# A nanobody against RNA polymerase sigma-70 factor

The surface this nanobody covers on RNA polymerase sigma-70 factor is helical, with aromatic and aliphatic side chains set among amides and acids. The target sequence may represent just one domain of the protein.

Target: MIAATSDIIFWDRFQQGDATAFEMLFNQQWEPLMRYACSIIEDHALVQDVLQNFFIELWQKRTTLPRPESVQAFLVFMLRHRLLNALRSEDIRSRHEQGFAKLVDQEEGHTASQLYMKEVYAQLHHYVDSLPPRMRQVFYMHRMEHKTVAEIASLLNASEQTIRNQLNTATKRLRLQLKSSFLTLFL

Starting nanobody: QVQLAESGGGLVQAGGSLRLSCAASGRNFRVIMRGWFRQAPGKERDFVAGIVVSSGSKYYADSVKGRFTITRDNYKNTLYLQMDSLKPEDTAVYYCKGLFLLEDDDYLADVWGQGTLVTVSS

Backbone model:
Amino acid sequence: MIAATSDIIFWDRFQQGDATAFEMLFNQQWEPLMRYACSIIEDHALVQDVLQNFFIELWQKRTTLPRPESVQAFLVFMLRHRLLNALRSEDIRSRHEQGFAKLVDQEEGHTASQLYMKEVYAQLHHYVDSLPPRMRQVFYMHRMEHKTVAEIASLLNASEQTIRNQLNTATKRLRLQLKSSFLTLFL
Amino acid sequence: QVQLAESGGGLVQAGGSLRLSCAASGRNFRVIMRGWFRQAPGKERDFVAGIVVSSGSKYYADSVKGRFTITRDNYKNTLYLQMDSLKPEDTAVYYCKGLFLLEDDDYLADVWGQGTLVTVSS
Repeated sequence: MIAATSDIIFWDRFQQGDATAFEMLFNQQWEPLMRYACSIIEDHALVQDVLQNFFIELWQKRTTLPRPESVQAFLVFMLRHRLLNALRSEDIRSRHEQGFAKLVDQEEGHTASQLYMKEVYAQLHHYVDSLPPRMRQVFYMHRMEHKTVAEIASLLNASEQTIRNQLNTATKRLRLQLKSSFLTLFL
Repeated sequence: QVQLAESGGGLVQAGGSLRLSCAASGRNFRVIMRGWFRQAPGKERDFVAGIVVSSGSKYYADSVKGRFTITRDNYKNTLYLQMDSLKPEDTAVYYCKGLFLLEDDDYLADVWGQGTLVTVSS
């Protein structure tokens, strides 16, 4: 089949900093990824913003990316986490509850993206384990179990501001440890 | 660095037309994507129209399809939005945006213009 072969040809060159290869990859992937995201989230301006920032980060992290079997499947896997991240704030999440739920449900798929998910989470788990115990617990509840700040505050008998502070500190610590790695795309 | 400057906004009666322009200036960049967004008072930013430069593919919000046309002048690095059959609900500050690869820094950046006000009176 033709489309998947073209994606792989440009991936290797893009990782080496070939701007023309990046343009071709962008041209091939923008419309399918946009269509995927818009099928989940009705706010097309939000989707546009998330998708553009995703490609900006993809370019910046290009040398740290793995070489996937399927470029499109790998990009959908990463984009799903960026969409979850964008919907994570309580104001945005309440307006997009159905889209958020759809993205969470997709985590249980049996695809090549599931194998990458396991590998990504194994690497992230190593870094998250270095966090202080309560901060680690709060991070897992928020990012892996998809609990809101309010839910975590209630479950742990703490203020919402305390939970927000712990999440911000955890994210900052992890970003410092991960530096230029593509794994920052999952924070 | 790349800078964007919009022009062509103003006051127009319903049913009228306006043409917005957005000039890109700077050196050593590739244009990946260009677009128009708008923000009405008290509302969130809306997508209006976009173009993927290398493919020429154009995208429009449902609310403007058939009335608005995005075009680009390759030689002048200028983006246009032709707005026809204008309605009072089109009243907003219109922003142009570009996704640029800045070749000096190998940096991919979103760049926004300052905005131009379009007012459509009934």

Residues are numbered sequentially along each chain, not by an antibody scheme. All structures here are models, and every effect on binding comes from a computed interface score rather than an experiment. Each trial changes the current lead, the best design so far, and is compared with it.

## CDR3 and CDR1 on the target helices

Problem: The binder's Asp110, in CDR3, packs against target Ile56 and lies near the like charge of target Asp49. What does D110H do?

Solution: The variant scores about level with the current lead and is not kept. His110 hydrogen-bonds to target Gln52 and Asn53 and packs on Gln52 and Ile56. However, a salt bridge from binder Glu44 to target Arg95 disappears, which may offset the gain.

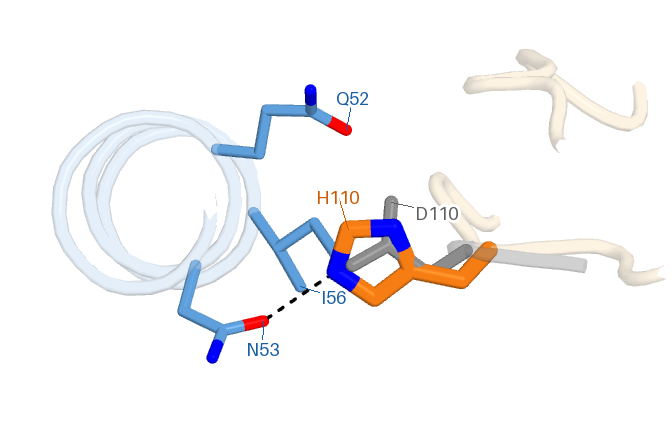
D110H is shown with the old side chain in gray, the new in orange, and target Gln52, Asn53 and Ile56 in blue. Each close-up shows one of several predicted models, with close polar atoms joined by dashes; only those that persist from model to model count as bonds in the text.

Problem: In CDR1, Arg30 rests on target Ala19, hydrogen-bonds to Thr20 and forms a salt bridge with Glu23. How does R30S fare?

Solution: Predicted binding is far weaker, and the model finds no reliable pose. Serine is uncharged and probably too short to span those three residues.

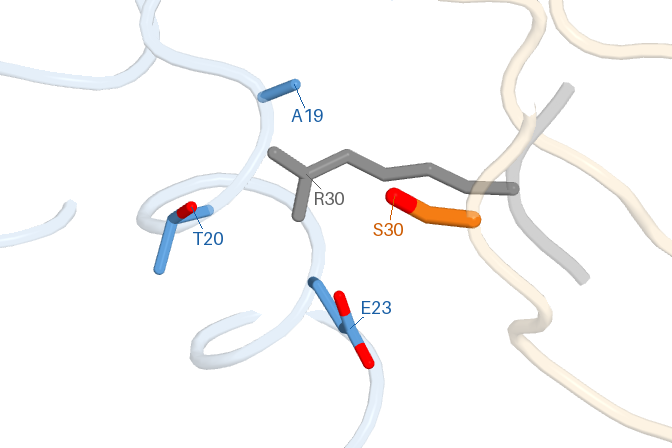
R30S is shown with target Ala19, Thr20 and Glu23.

Problem: Nearby in CDR1, Ile32 packs against target Glu23 and Phe26. What follows from I32Q?

Solution: This design is far inferior by the score and cannot be placed with confidence. A polar amide likely makes a poor cover for the phenylalanine ring.

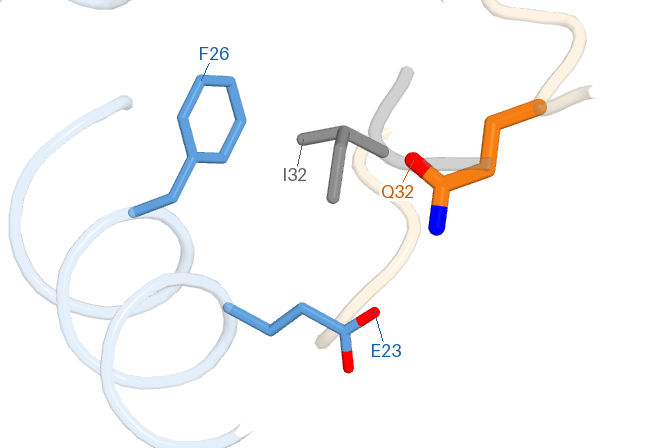
I32Q is laid onto the earlier pose beside target Glu23 and Phe26.

Problem: Lys97 in CDR3 forms a salt bridge with target Asp49 and a hydrogen bond with Gln52. What happens with K97D?

Solution: It scores far below the current lead, with no dependable pose. Reversing the charge presumably turns attraction to Asp49 into repulsion, and the shorter chain may not reach Gln52.

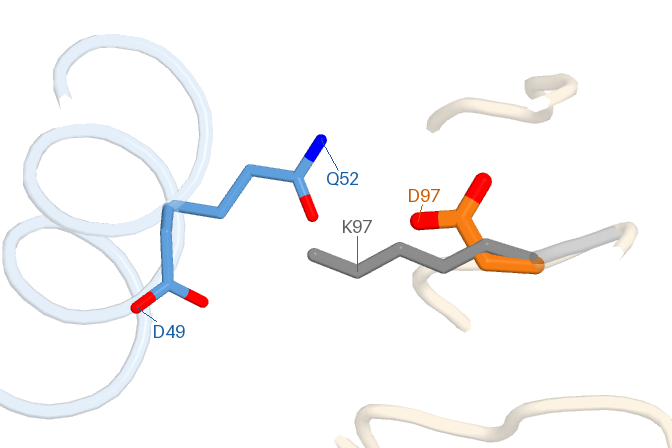
K97D is overlaid on the earlier pose with target Asp49 and Gln52.

## Around the target's aromatic residues

Problem: Tyr59 in CDR2 lies against target Trp30 and Glu31. What is the effect of Y59F?

Solution: Predicted binding is weaker. Phe59 still packs on Trp30 but no longer on Glu31, suggesting that the tyrosine hydroxyl helps the ring meet this acidic neighbor.

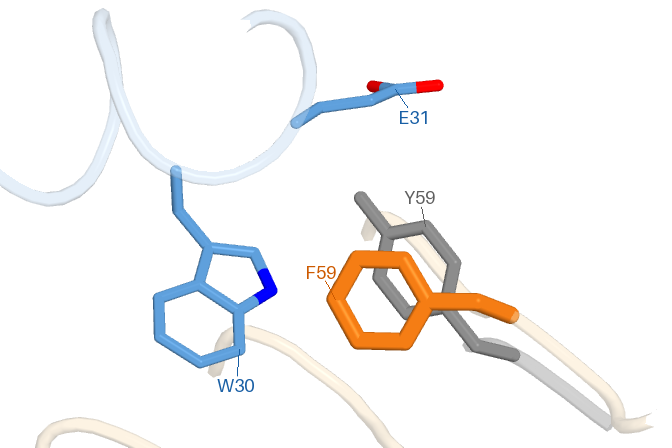
Y59F is shown with target Trp30 and Glu31.

Problem: Binder Arg30 spans target Ala19, Thr20 and Glu23. Where does R30Q leave the design?

Solution: It falls far below the current lead in score, and its placement is uncertain. Glutamine is longer than serine and can donate hydrogen bonds, but the missing charge for Glu23 may be decisive.

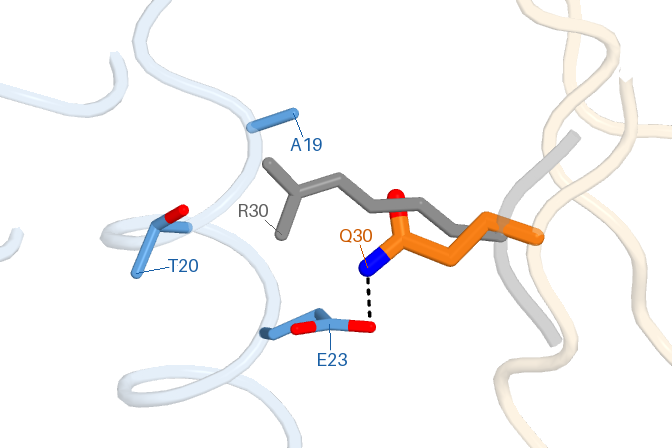
R30Q is drawn beside target Ala19, Thr20 and Glu23.

Problem: Leu99 in CDR3 packs on target Phe26 and Ile56. What does L99N bring?

Solution: Predicted binding is much weaker, without a trustworthy pose. Asparagine is near leucine in size, so the likely cost is burying an amide against two nonpolar side chains.

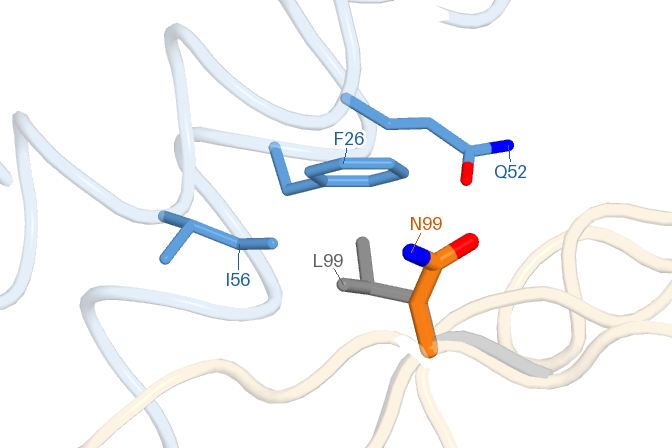
L99N is laid onto the earlier pose with target Phe26, Gln52 and Ile56.

Problem: Leu101, also in CDR3, touches target Ala19 and Trp59. How does L101Y compare?

Solution: By the score it is far inferior, and no convincing pose emerges. A tyrosine ring could in principle stack on tryptophan, but here it may be too long and rigid for the space.

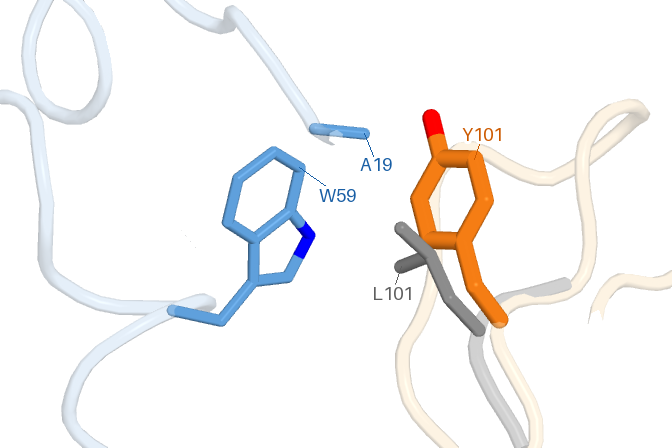
L101Y is shown with target Ala19 and Trp59.

Problem: What about R30Y, at the binder arginine that meets target Ala19, Thr20 and Glu23?

Solution: The variant scores far below the current lead, and the model cannot settle on a pose. Bulk and a hydroxyl apparently do not replace a flexible, positively charged chain.

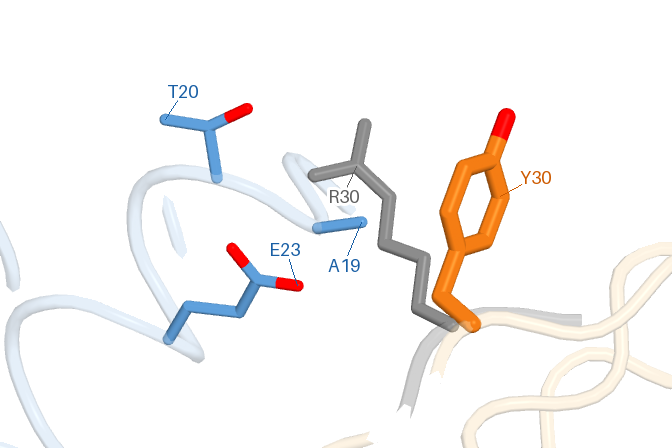
R30Y is overlaid on the earlier pose near target Ala19, Thr20 and Glu23.

## The CDR2 edge and the Gln52 helix

Problem: Ser54 in CDR2 only grazes target Glu23 and Asn27. What comes of S54G?

Solution: Predicted binding is stronger, and this design becomes the current lead. Gly54 just brushes Asn27, while the larger differences lie elsewhere. Binder Leu99 now packs on target Gln52, and binder Asp110 trades its packing on Ile56 for a hydrogen bond to Gln52. Binder Glu44 loses both its salt bridge to target Arg95 and its closeness to the like-charged Asp43. Glycine's flexibility may let the nanobody reseat, though the local contacts do not explain the gain.

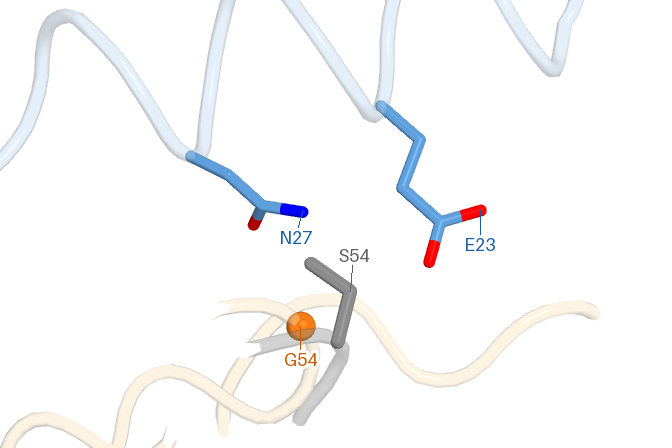
S54G is shown with target Glu23 and Asn27.

Problem: With Gly54 in place, binder Asp110 hydrogen-bonds to target Gln52. What does D110H do in this setting?

Solution: It scores above the current lead and is carried forward with S54G. His110 packs on target Gln52 and Ile56 and hydrogen-bonds to Asn53, while binder Met33 gains packing on Gln52. The ring seems to suit a spot that is part polar, part nonpolar. This change made no clear difference earlier, perhaps because it then cost the Glu44 salt bridge, which is now already gone.

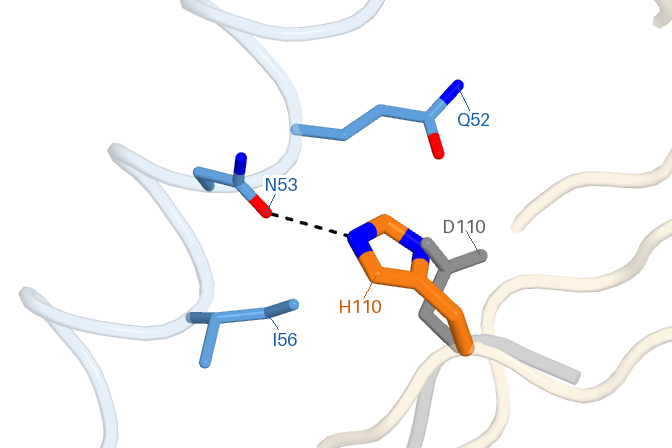
D110H is drawn with target Gln52, Asn53 and Ile56.

Problem: Binder Leu99 sits against target Phe26 and Ile56. What is the result of L99W?

Solution: The design is far inferior by the score, and its pose is unreliable. Tryptophan is largely nonpolar but probably too big, so hydrophobicity alone seems insufficient here.

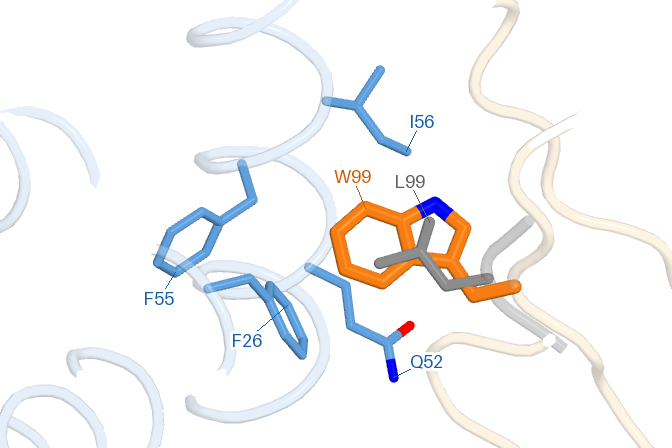
L99W is shown among target Phe26, Gln52, Phe55 and Ile56.

Problem: Ser57 in CDR2 makes only marginal contact with target Glu31. How does S57R fare?

Solution: Predicted binding is essentially unchanged, so the current lead stays. Arg57 does form a salt bridge with Glu31, but a charge pair at the rim may earn little because water competes for both partners.

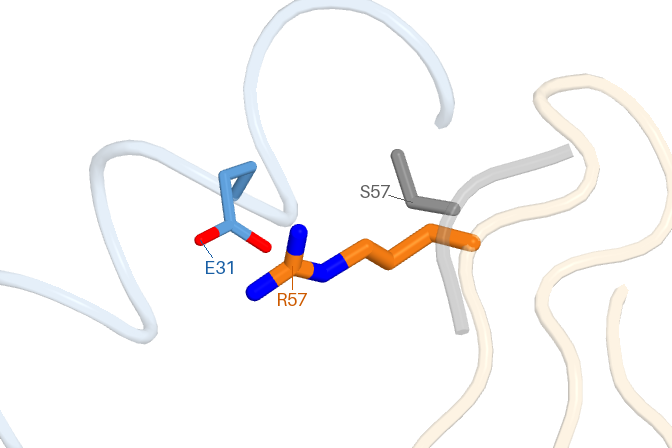
S57R is shown with target Glu31.

Problem: What happens with L99D, at the binder leucine that packs on target Phe26 and Ile56?

Solution: It scores far below the current lead and yields no credible pose. Burying a carboxylate against nonpolar residues is likely costly. With asparagine and tryptophan, this suggests that both size and polarity matter here.

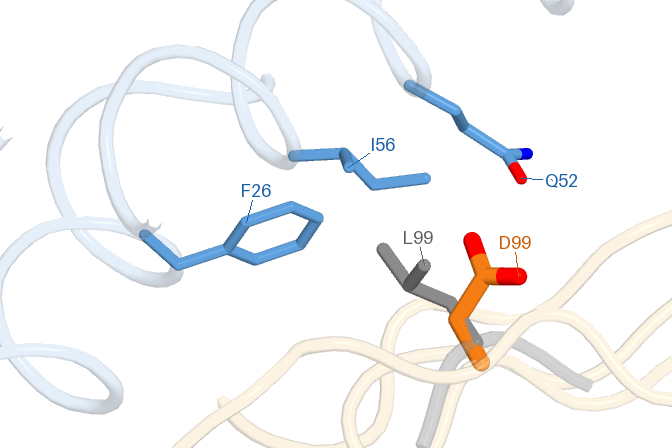
L99D is laid onto the earlier pose beside target Phe26, Gln52 and Ile56.

## CDR1 along the Glu23 helix

Problem: Binder Arg30 now packs on target Thr20 as well as Ala19, keeping its hydrogen bond to Thr20 and salt bridge to Glu23. What does R30G do?

Solution: Predicted binding is far weaker, and the nanobody cannot be positioned reliably. Glycine has no side chain for any of these contacts and may also loosen the loop.

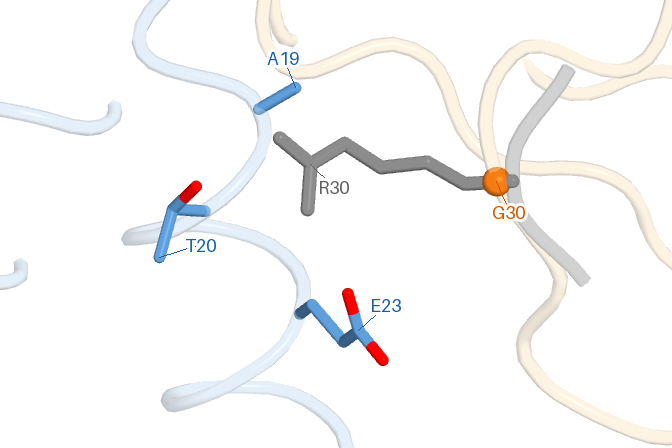
R30G is overlaid on the earlier pose with target Ala19, Thr20 and Glu23.

Problem: The current lead carries S54G+D110H, with Arg30 still on target Ala19, Thr20 and Glu23. How does R30S fare in this background?

Solution: Again it is far inferior by the score, with no secure pose. The gains elsewhere apparently cannot make up for arginine's reach and charge.

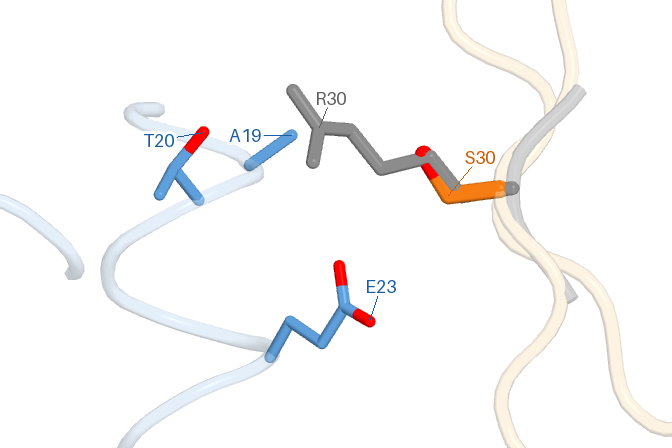
R30S is laid onto the earlier pose near target Ala19, Thr20 and Glu23.

Problem: Binder Ile32 packs against target Glu23 and Phe26. What follows from I32F?

Solution: This design is superior by the score and becomes the current lead. Phe32 keeps both contacts and also reaches target Phe22, probably filling out an aromatic cluster. Elsewhere, binder Leu108 gains packing on target Phe55, binder Tyr59 shifts its packing from target Trp30 to Gln48, and binder Val52 leaves Phe26.

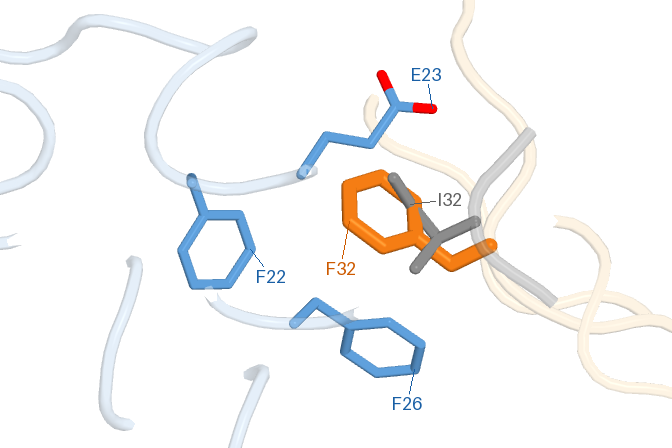
I32F is shown with target Phe22, Glu23 and Phe26.

Problem: Binder Phe32 lies on target Phe22, Glu23 and Phe26. What is the effect of F32G?

Solution: Predicted binding is much weaker, so Phe32 stays. Gly32 scarcely meets Phe26, and the neighboring binder Met33 loses its packing on that ring too. Together with the glutamine result, this points to a need for nonpolar bulk.

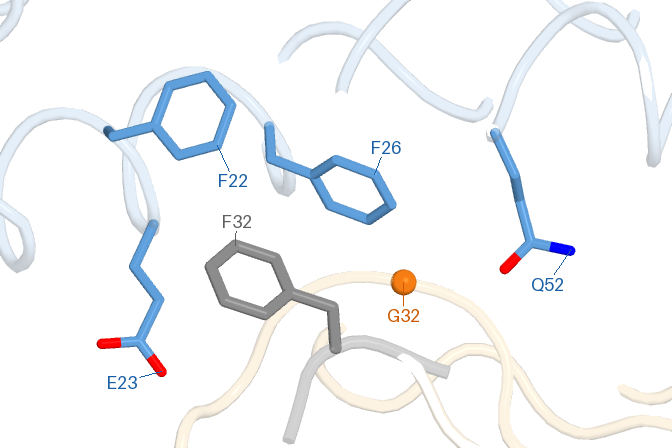
F32G is drawn with target Phe22, Glu23, Phe26 and Gln52.

## The whole interface

The best design carries I32F+S54G+D110H. It scores far above the starting nanobody, and its interface is modelled with confidence.

Final nanobody: QVQLAESGGGLVQAGGSLRLSCAASGRNFRVFMRGWFRQAPGKERDFVAGIVVGSGSKYYADSVKGRFTITRDNYKNTLYLQMDSLKPEDTAVYYCKGLFLLEDDDYLAHVWGQGTLVTVSS

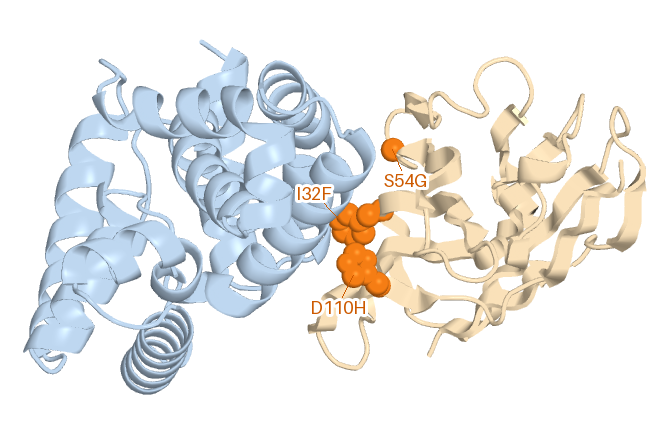
The final complex has the target in pale blue and the binder in pale orange, with side chains that differ from the start as orange spheres.

The predictions favor a closely fitted nonpolar center. Binder position 32 does best with phenylalanine against target Phe22 and Phe26. Leucine is preferred at 99, on target Phe26 and Ile56, and at 101, on Ala19 and Trp59. Binder Met33 and Leu108 also pack on the target's aromatic residues, although no trial tests them.

Around that center, the predictions favor specific polar partners: binder Arg30 for target Thr20 and Glu23, Lys97 for Gln52, and Tyr59, whose final pose includes hydrogen bonds to target Trp30 and Glu31. Glycine is favored at binder position 54 and, with it in place, histidine at 110 beside target Asn53 and Ile56.

The changes to avoid, by these predictions, are replacing Arg30, making 97 acidic, removing the hydroxyl at 59, putting polar groups at 32 or 99, stripping the side chain from 32, and introducing large rings at 99 or 101. An added salt bridge to target Glu31 from binder position 57 brings no clear predicted benefit.